Mutational analysis of a minibinder designed against a putative Sulfurospirillum acetyltransferase

Target sequence: MLHVKSITYERVTQQSFEKAQKFIWEQCQLHYGDKIMPERYEALQKRIAKEMSRPECCAIFIALNEKDEVVGVIALSDYDDRIEAIKGRYESKEAAEMSRCYVHEAYRRCGIGVRLFELATSFAKEKGYSMLYLHTHYFLPGGFMFWSAMGFSITLDEGGVWQTVHMERLVEQSALCYA

Starting binder sequence: MKLSEEKWKKYEDIIELLIDILKERTGINFSALLRDPNESDEEYERRVTSNPKAAVAYRFFERNLKPFFERQGYSPEEIQELAQRIVELGEKKQ

Predicted structure:
């Protein structure tokens, strides 16, 4: 109860841009460790800034605690067809990619991930996307299982060193139970 | 082979979260994964596929969870015990 009542949600703006980037970077370091070089932070900043400049097709949503600290994030952007393994599967105007979904460890089990997903999906629906796409790695705690519960289905189990799995869901999917 | 407590503890918190989400969002009935003691395979399959909420639980396990645990190296017996514990947790949480 207290966690749910004390959490607020917003779409990232110029005012919240810097703390959203900081949280995303901190979570990347936590989950990927020494695989991320310091120069990747500048690349992340540029990528997020580019997404922010395209509000008609991209959005970042954050969850904030009572101290105005970011404790959760999800990003949604138009699909760019960059991944060779699934090349040509989606068109950018029809598919939105969900990425950078993180919830601070101390705030898990508070419904934050579900709420962020709902906000991102509502945005995707508003902007006319019909398909949600993501990929995740089996070694990430709770990722695959969480997306499965949100109604995503495997499209390709690529595997490899990164244990990558590609998943999709219709934006207008009514419930998991009718798949 | 019995599912070790170490293996169970690794996923227990995440599985509890999934159970909560699925119950809240879909009304899924995990208890339908329990086979009655004298139920044939055909009788069981008919029972779980004839009830939409039971069918969803069965398909979710077969389509997503089972392949995931097979990839993690779990034996068929361990996966069967995992399913039993999922049902028990789902019933405990109402």
């Amino acid at each position: 109860m207290l966690h749910v009542k004390s959490i607020t949600y917003e779409r990232v703006t110029q005012q919240s841009f810097e703390k959203a980037q900081k949280f995303i970077w901190e979570q990347c370091q936590l989950h990927y460790g020494d695989k991320i070089m310091p120069e990747r932070y500048e690349a992340l900043q540029k990528r997020i800034a580019k997404e922010m400049s395209r509000p008609e097709c991209c959005a970042i949503f954050i969850a904030l605690n009572e101290k105005d600290e970011v404790v959760g994030v999800i990003a949604l952007s138009d699909y760019d067809d960059r991944i060779e393994a699934i090349k040509g599967r989606y068109e950018s105007k029809e598919a939105a990619e969900m990425s950078r979904c993180y919830v601070h460890e101390a705030y898990r089990r508070c419904g934050i991930g579900v709420r962020l997903f709902e906000l991102a999906t509502s945005f995707a629906k508003e902007k006319g996307y019909s398909m949600l796409y993501l990929h995740t790695h089996y070694f990430l705690p709770g990722g695959f299982m969480f997306w499965s519960a949100m109604g995503f289905s495997i499209t390709l189990d690529e595997g490899g060193v990164w244990q990558t799995v590609h998943m999709e869901r219709l934006v207008e999917q009514s419930a998991l139970c009718y798949a | 082979m019995k599912l070790s407590e170490e293996k169970w503890k690794k996923y227990e918190d995440i599985i509890e979260l999934l159970i909560d989400i699925l119950k809240e969002r879909t009304g899924i009935n995990f208890s339908a994964l329990l086979r009655d003691p004298n139920e044939s395979d055909e009788e069981y399959e008919r029972r779980v596929t004839s009830n939409p909420k039971a069918a969803v639980a069965y398909r979710f396990f077969e389509r997503n969870l089972k392949p995931f645990f097979e990839r993690q190296g779990y034996s068929p017996e361990e996966i069967q015990e995992l399913a039993q514990r999922i049902v028990e947790l789902g019933e405990k949480k109402q």

The modeled site on the acetyltransferase included the helical residues Phe144, Met145, Phe146, Ser148, Ala149 and Met150, along with Val114 and Glu118. Loops contributed Arg109, Tyr138, Pro141, Gly142 and Phe152, and a strand contributed Asp157. The binder had 94 residues, so every residue numbered above 100 belongs to the target. All structures and effects on binding were computed, and none was tested by experiment. Each mutant was made from and compared with the template, meaning the best design up to that point. The first template was the starting binder, which could not be placed reliably on the target.

The first mutant, Leu18 to Trp in binder helix 1 with Arg71 to Leu in helix 3, ranked worse than the template. It enlarged one hydrophobic side chain and removed a positive charge. Neither design had a dependable binding mode, so no contact could account for the difference.

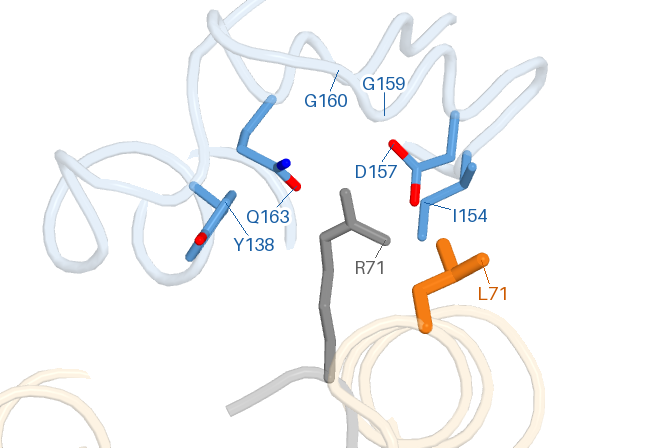
Binder Arg71 to Leu with target Tyr138, Ile154 and Asp157, showing the old side chain in gray, the new one in orange and the target residues in blue. Each close-up shows one of several predicted models, with close polar atoms joined by dashes; the text follows the consensus of the predictions, so the two can differ.

Combining Leu18 to His, Phe60 to Val, Phe69 to Leu and Arg71 to Phe reduced predicted binding. Helix 3 lost two aromatic rings and gained another, and position 18 became more polar. The binder's placement remained uncertain, leaving the cause unknown.

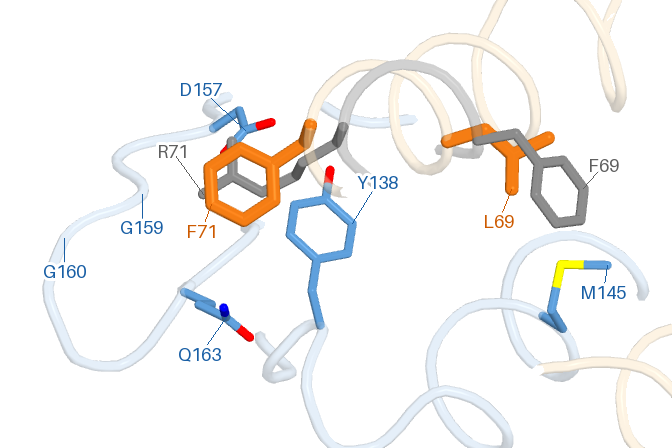
Binder Arg71 to Phe and Phe69 to Leu, with target Tyr138, Met145 and Asp157.

A mutant carrying Glu16 to Phe, Leu18 to Ala, Asn64 to Pro and Phe68 to Met underperformed in silico. Proline lacks the backbone amide hydrogen that a helix uses for hydrogen bonding and may have disturbed helix 3, but there was no reliable complex in which to check this.

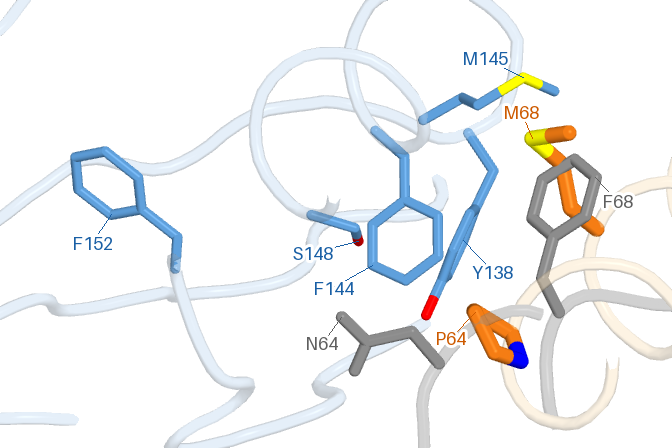
Binder Asn64 to Pro and Phe68 to Met, with target Tyr138, Phe144, Met145 and Ser148.

With Asp13 to Trp, Ile21 to Trp, Leu22 to Phe and Phe60 to Leu, predicted binding was essentially unchanged. Despite the added aromatic surface on helix 1, the binder still found no well-defined position on the target, and the starting design remained the template.

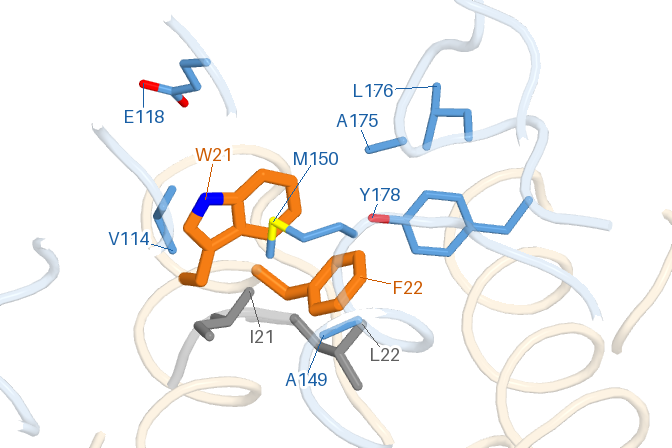
Binder Ile21 to Trp and Leu22 to Phe, with target Val114, Ala149 and Met150.

The single mutation Phe60 to Met greatly improved predicted binding, and this mutant became the template. The binder now adopted a defined pose, although Met60 only grazed target Ser148. So slight a contact does not explain the gain. Flexible, unbranched methionine may have let the surrounding helix settle against the target where a rigid ring did not.

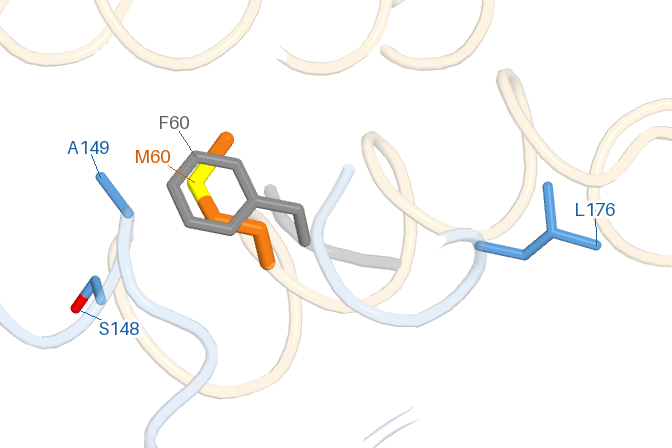
Binder Phe60 to Met, with target Ser148, Ala149 and Leu176.

Leu17 to Asp together with Asn64 to Val ranked far worse. Asp17 kept the packing on target Arg109 and added salt bridges to Arg108 and Arg109. Val64 still lay against target Phe144 and Ser148, but lost the hydrogen bonds that asparagine had made to Ser148 and the Phe152 backbone. Elsewhere, binder Glu16 reached Arg109, while Ile21 left Ala149 and Arg25 left Val114. The missing hydrogen bonds were a plausible cause of the decline, though the two mutations were not tested separately.

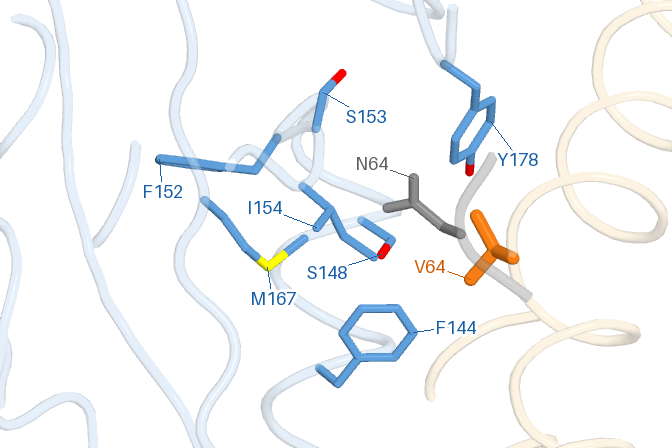
Binder Asn64 to Val, with target Phe144, Ser148 and Phe152.

Ile14 to Leu, Leu22 to Gly, Leu65 to Val and Phe68 to Leu together sharply reduced predicted binding. In the template, Ile14, Leu65 and Phe68 all met target Met145, Phe68 also covered Tyr138, Pro141 and Phe144, and Leu22 rested on Ala149. The mutant could no longer be placed with confidence. Thinning this hydrophobic cluster and putting glycine in a helix could both have contributed.

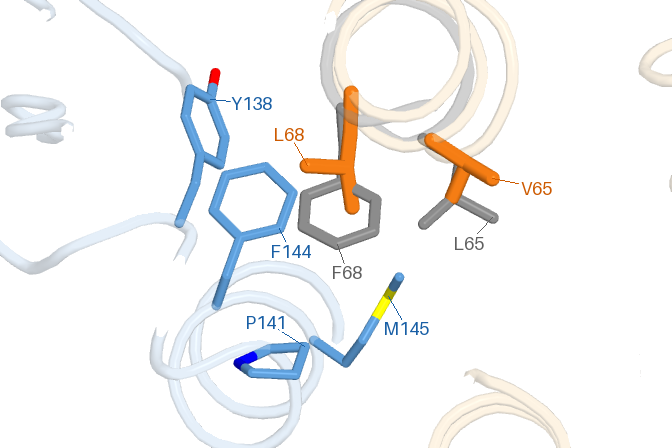
Binder Phe68 to Leu and Leu65 to Val, with the mutant laid onto the template's pose beside target Tyr138, Pro141, Phe144 and Met145.

The mutant with Asp20 to Glu, Ile21 to Val, Pro52 to Thr and Phe68 to Val also ranked far worse, and it too lacked a reliable pose. Asp20 had made no persistent contact, whereas Ile21 had packed against target Val114, Phe146 and Ala149, and the loop residue Pro52 against Leu176. Loss of the Phe68 ring was shared with the preceding mutant, suggesting that the target's aromatic patch at Tyr138 and Phe144 favored an aromatic partner.

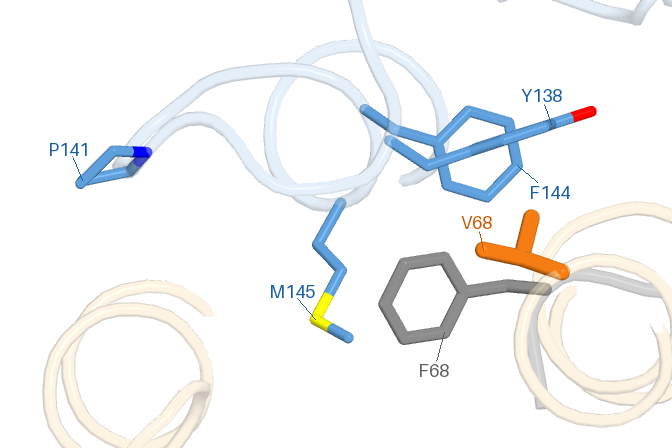
Binder Phe68 to Val, with target Tyr138, Pro141, Phe144 and Met145.

Leu17 to Gln with Thr26 to Ser outperformed the template in silico, and both mutations were carried forward. Gln17 lay against target Arg109 as leucine had, while Ser26 gave up threonine's faint contacts with Tyr178 and Ala179. Binder Asp13 gained a salt bridge to Arg109 and Lys53 gained packing on Leu176, while Val56 left Cys177. A neutral polar side chain may have suited the charged surroundings of Arg109 better than leucine, but neither mutation could be credited alone.

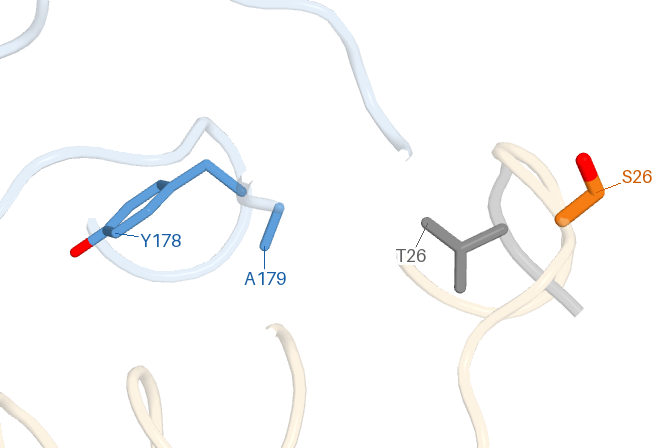
Binder Thr26 to Ser, with target Tyr178 and Ala179.

Introducing Tyr11 to Gln, Ile14 to Ser, Arg25 to Tyr and Arg59 to Asn reduced predicted binding. Positions 11 and 14 both lost target Pro141, and position 14 also lost Gly142 while keeping Met145. Tyr25 packed on Val114, replacing arginine's salt bridge to Glu118 and its contact with Met150, and Asn59 merely brushed Tyr178. Binder Asp13 and Gln17 also disengaged from Arg109, and Lys53 from Leu176. The losses were too scattered to assign to one mutation.

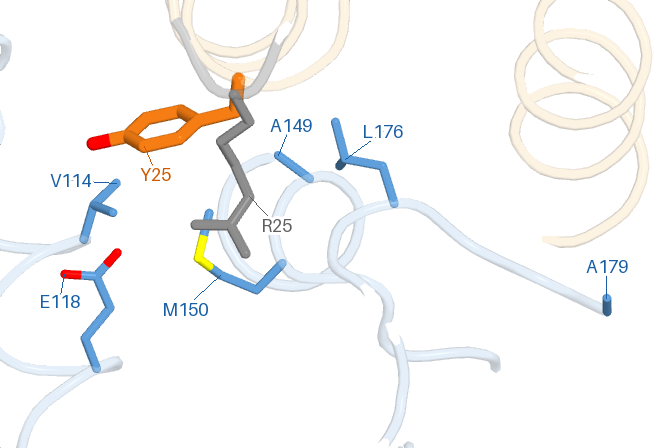
Binder Arg25 to Tyr, with target Val114, Glu118 and Met150.

A mutant combining Ile14 to Leu, Gln17 to Tyr, Leu18 to Trp and Phe69 to Thr underperformed in silico by a wide margin and had no dependable binding mode. Leu18 had fitted against target Met145 and Ala149, and Phe69 against Met145. Tryptophan may have been too bulky at that spot and threonine too small and polar at the other, although the remaining mutations could also have mattered.

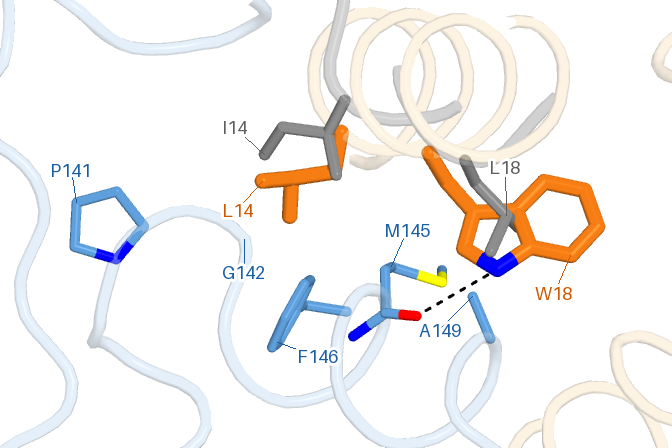
Binder Leu18 to Trp and Ile14 to Leu, with target Pro141, Gly142, Met145 and Ala149.

Ile21 to Leu, made alone, left predicted binding about the same and was not retained. Leucine kept the contacts with target Phe146 and Ala149 but lost Val114. Binder Met60 gained packing on Ser148 and Pro67 on Ile154, while Glu16 lost a salt bridge to Arg109. This hydrophobic patch appeared to tolerate different branching in a side chain of the same size.

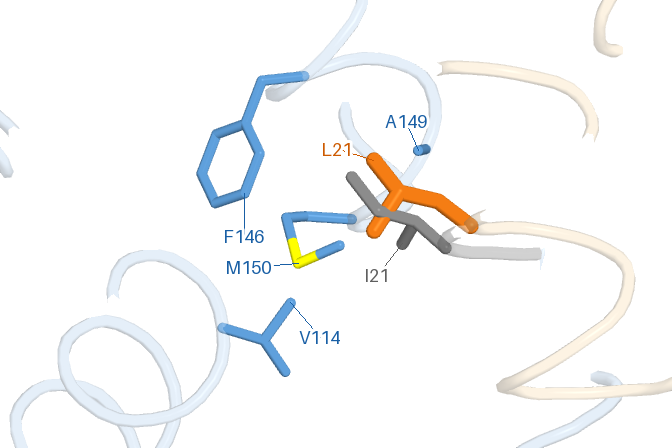
Binder Ile21 to Leu, with target Val114, Phe146, Ala149 and Met150.

The combination of Gln17 to Arg, Asp20 to Phe, Ile21 to Val and Arg59 to Phe ranked worse. Arg17 packed against target Arg108 and Arg109, bringing its positive charge close to that of Arg108. The shorter Val21 kept Ala149 but lost Val114 and Phe146. Phe20 reached Arg109, Phe59 found no lasting partner, and binder Arg25 exchanged its Glu118 salt bridge for a hydrogen bond to the Ala149 backbone. Charge repulsion and poorer packing at position 21 may have outweighed the new contacts.

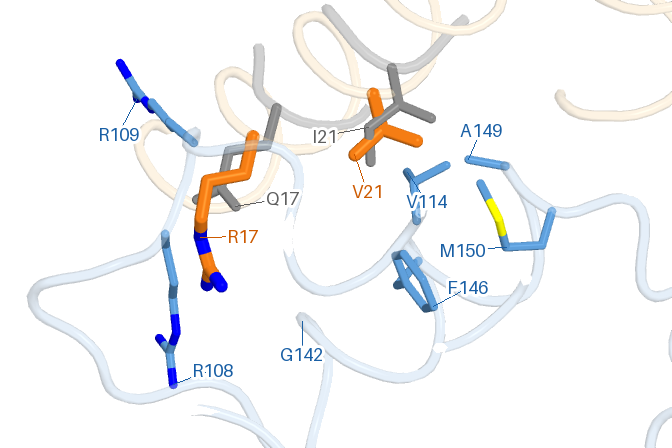
Binder Ile21 to Val and Gln17 to Arg, with target Arg108, Arg109, Val114, Phe146 and Ala149.

After Ile14 to Gln, Leu22 to Ile, Arg59 to Val and Asn64 to Thr, predicted binding was greatly reduced. The binder shifted on the target. Gln14 added a hydrogen bond to the target Gly142 backbone and Val59 met Cys177, but positions 21 and 22 both lost Ala149, Tyr11 lost Pro141, and Lys53 lost Leu176. Thr64 kept only its packing on Ser148, without the Phe144 contact or asparagine's hydrogen bonds. As with valine earlier, a short, branched side chain seemed a poor substitute for the amide, even when it carried a hydroxyl.

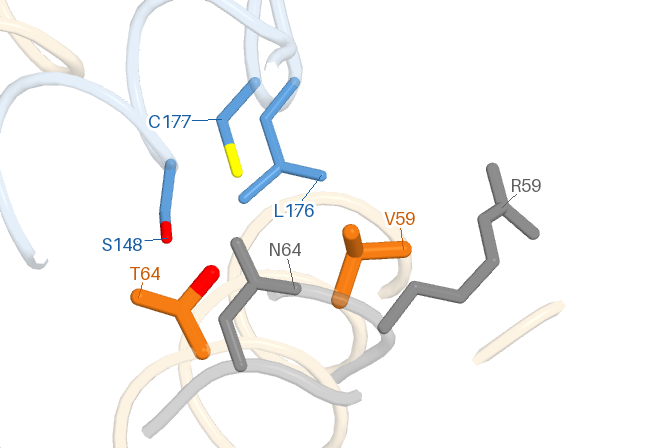
Binder Asn64 to Thr and Arg59 to Val, with the template laid onto the mutant's pose beside target Ser148, Leu176 and Cys177.

Ile14 to Glu, Arg25 to Tyr, Ser26 to Gln and Val56 to Ala together improved predicted binding, and all four were retained. Tyr25 gave up the salt bridge to target Glu118 but lay across Val114, Glu118 and Met150, and its introduction removed a positive charge from beside Arg169. Gln26 hydrogen-bonded to the Ala149 backbone, which the shorter serine had not reached. Glu14 kept Gly142 and Met145 but lost Pro141, and Ala56 only skimmed Ala175 and Tyr178. Binder Tyr11 moved from Pro141 to Met145 and Met60 settled on Ser148, while Asp13 lost its salt bridge and Leu18 left Met145. Tyr25 had also appeared in a mutant that ranked worse, where it reached only Val114, so any benefit from it probably depended on the accompanying residues.

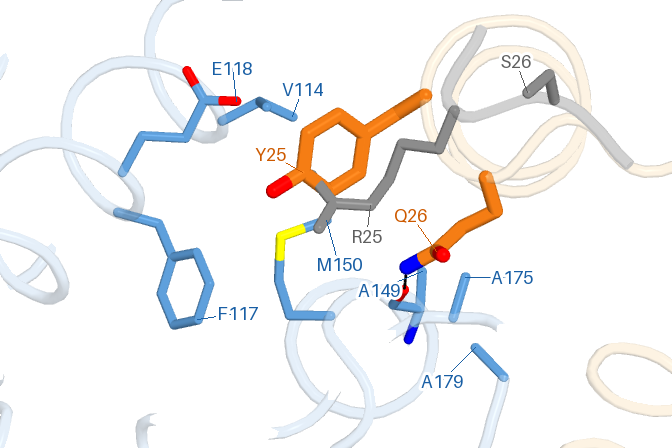
Binder Arg25 to Tyr and Ser26 to Gln, with target Val114, Glu118, Ala149 and Met150.

This last mutant was the best design overall, ranking far better than the start and giving a confidently modeled interface. It differed from the starting binder by Ile14 to Glu, Leu17 to Gln, Arg25 to Tyr, Thr26 to Gln, Val56 to Ala and Phe60 to Met.

Final binder sequence: MKLSEEKWKKYEDEIEQLIDILKEYQGINFSALLRDPNESDEEYERRVTSNPKAAAAYRMFERNLKPFFERQGYSPEEIQELAQRIVELGEKKQ

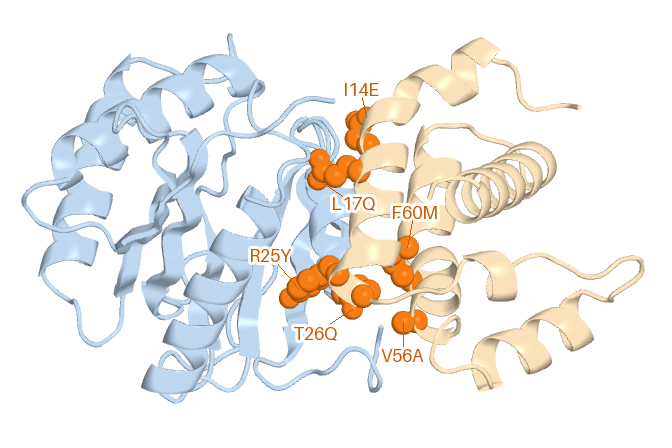
The whole final complex, with the target in pale blue, the binder in pale orange and the side chains that differ from the start as orange spheres.

Taken together, the predictions favored a binder whose helices 1 and 3 covered the largely hydrophobic target stretch from Phe144 to Met150. On helix 3, methionine in place of phenylalanine at position 60 was the only gain traced to a single mutation. The mutants with several changes pointed, less directly, to asparagine at 64 for hydrogen bonds to target Ser148 and the Phe152 backbone, and to aromatic rings at 68 and 69 around Met145. Binder Arg71 added packing on Tyr138 and a salt bridge to Asp157 in the final model.

On helix 1, the predictions favored leucine at 18 against target Ala149 and isoleucine or leucine at 21 against Phe146 and Ala149. The best design also had Tyr11 and Glu14 on Met145, a broad tyrosine ring at 25, a glutamine at 26 long enough to reach the target backbone, and acidic residues at 16 and 20 paired with Arg109. The changes to avoid, each seen only alongside other mutations, were proline or a short branched residue at 64, loss of the rings at 68 and 69, replacement of Leu18 or Arg71, valine at 21, and a positive charge at 17 facing the target's arginines.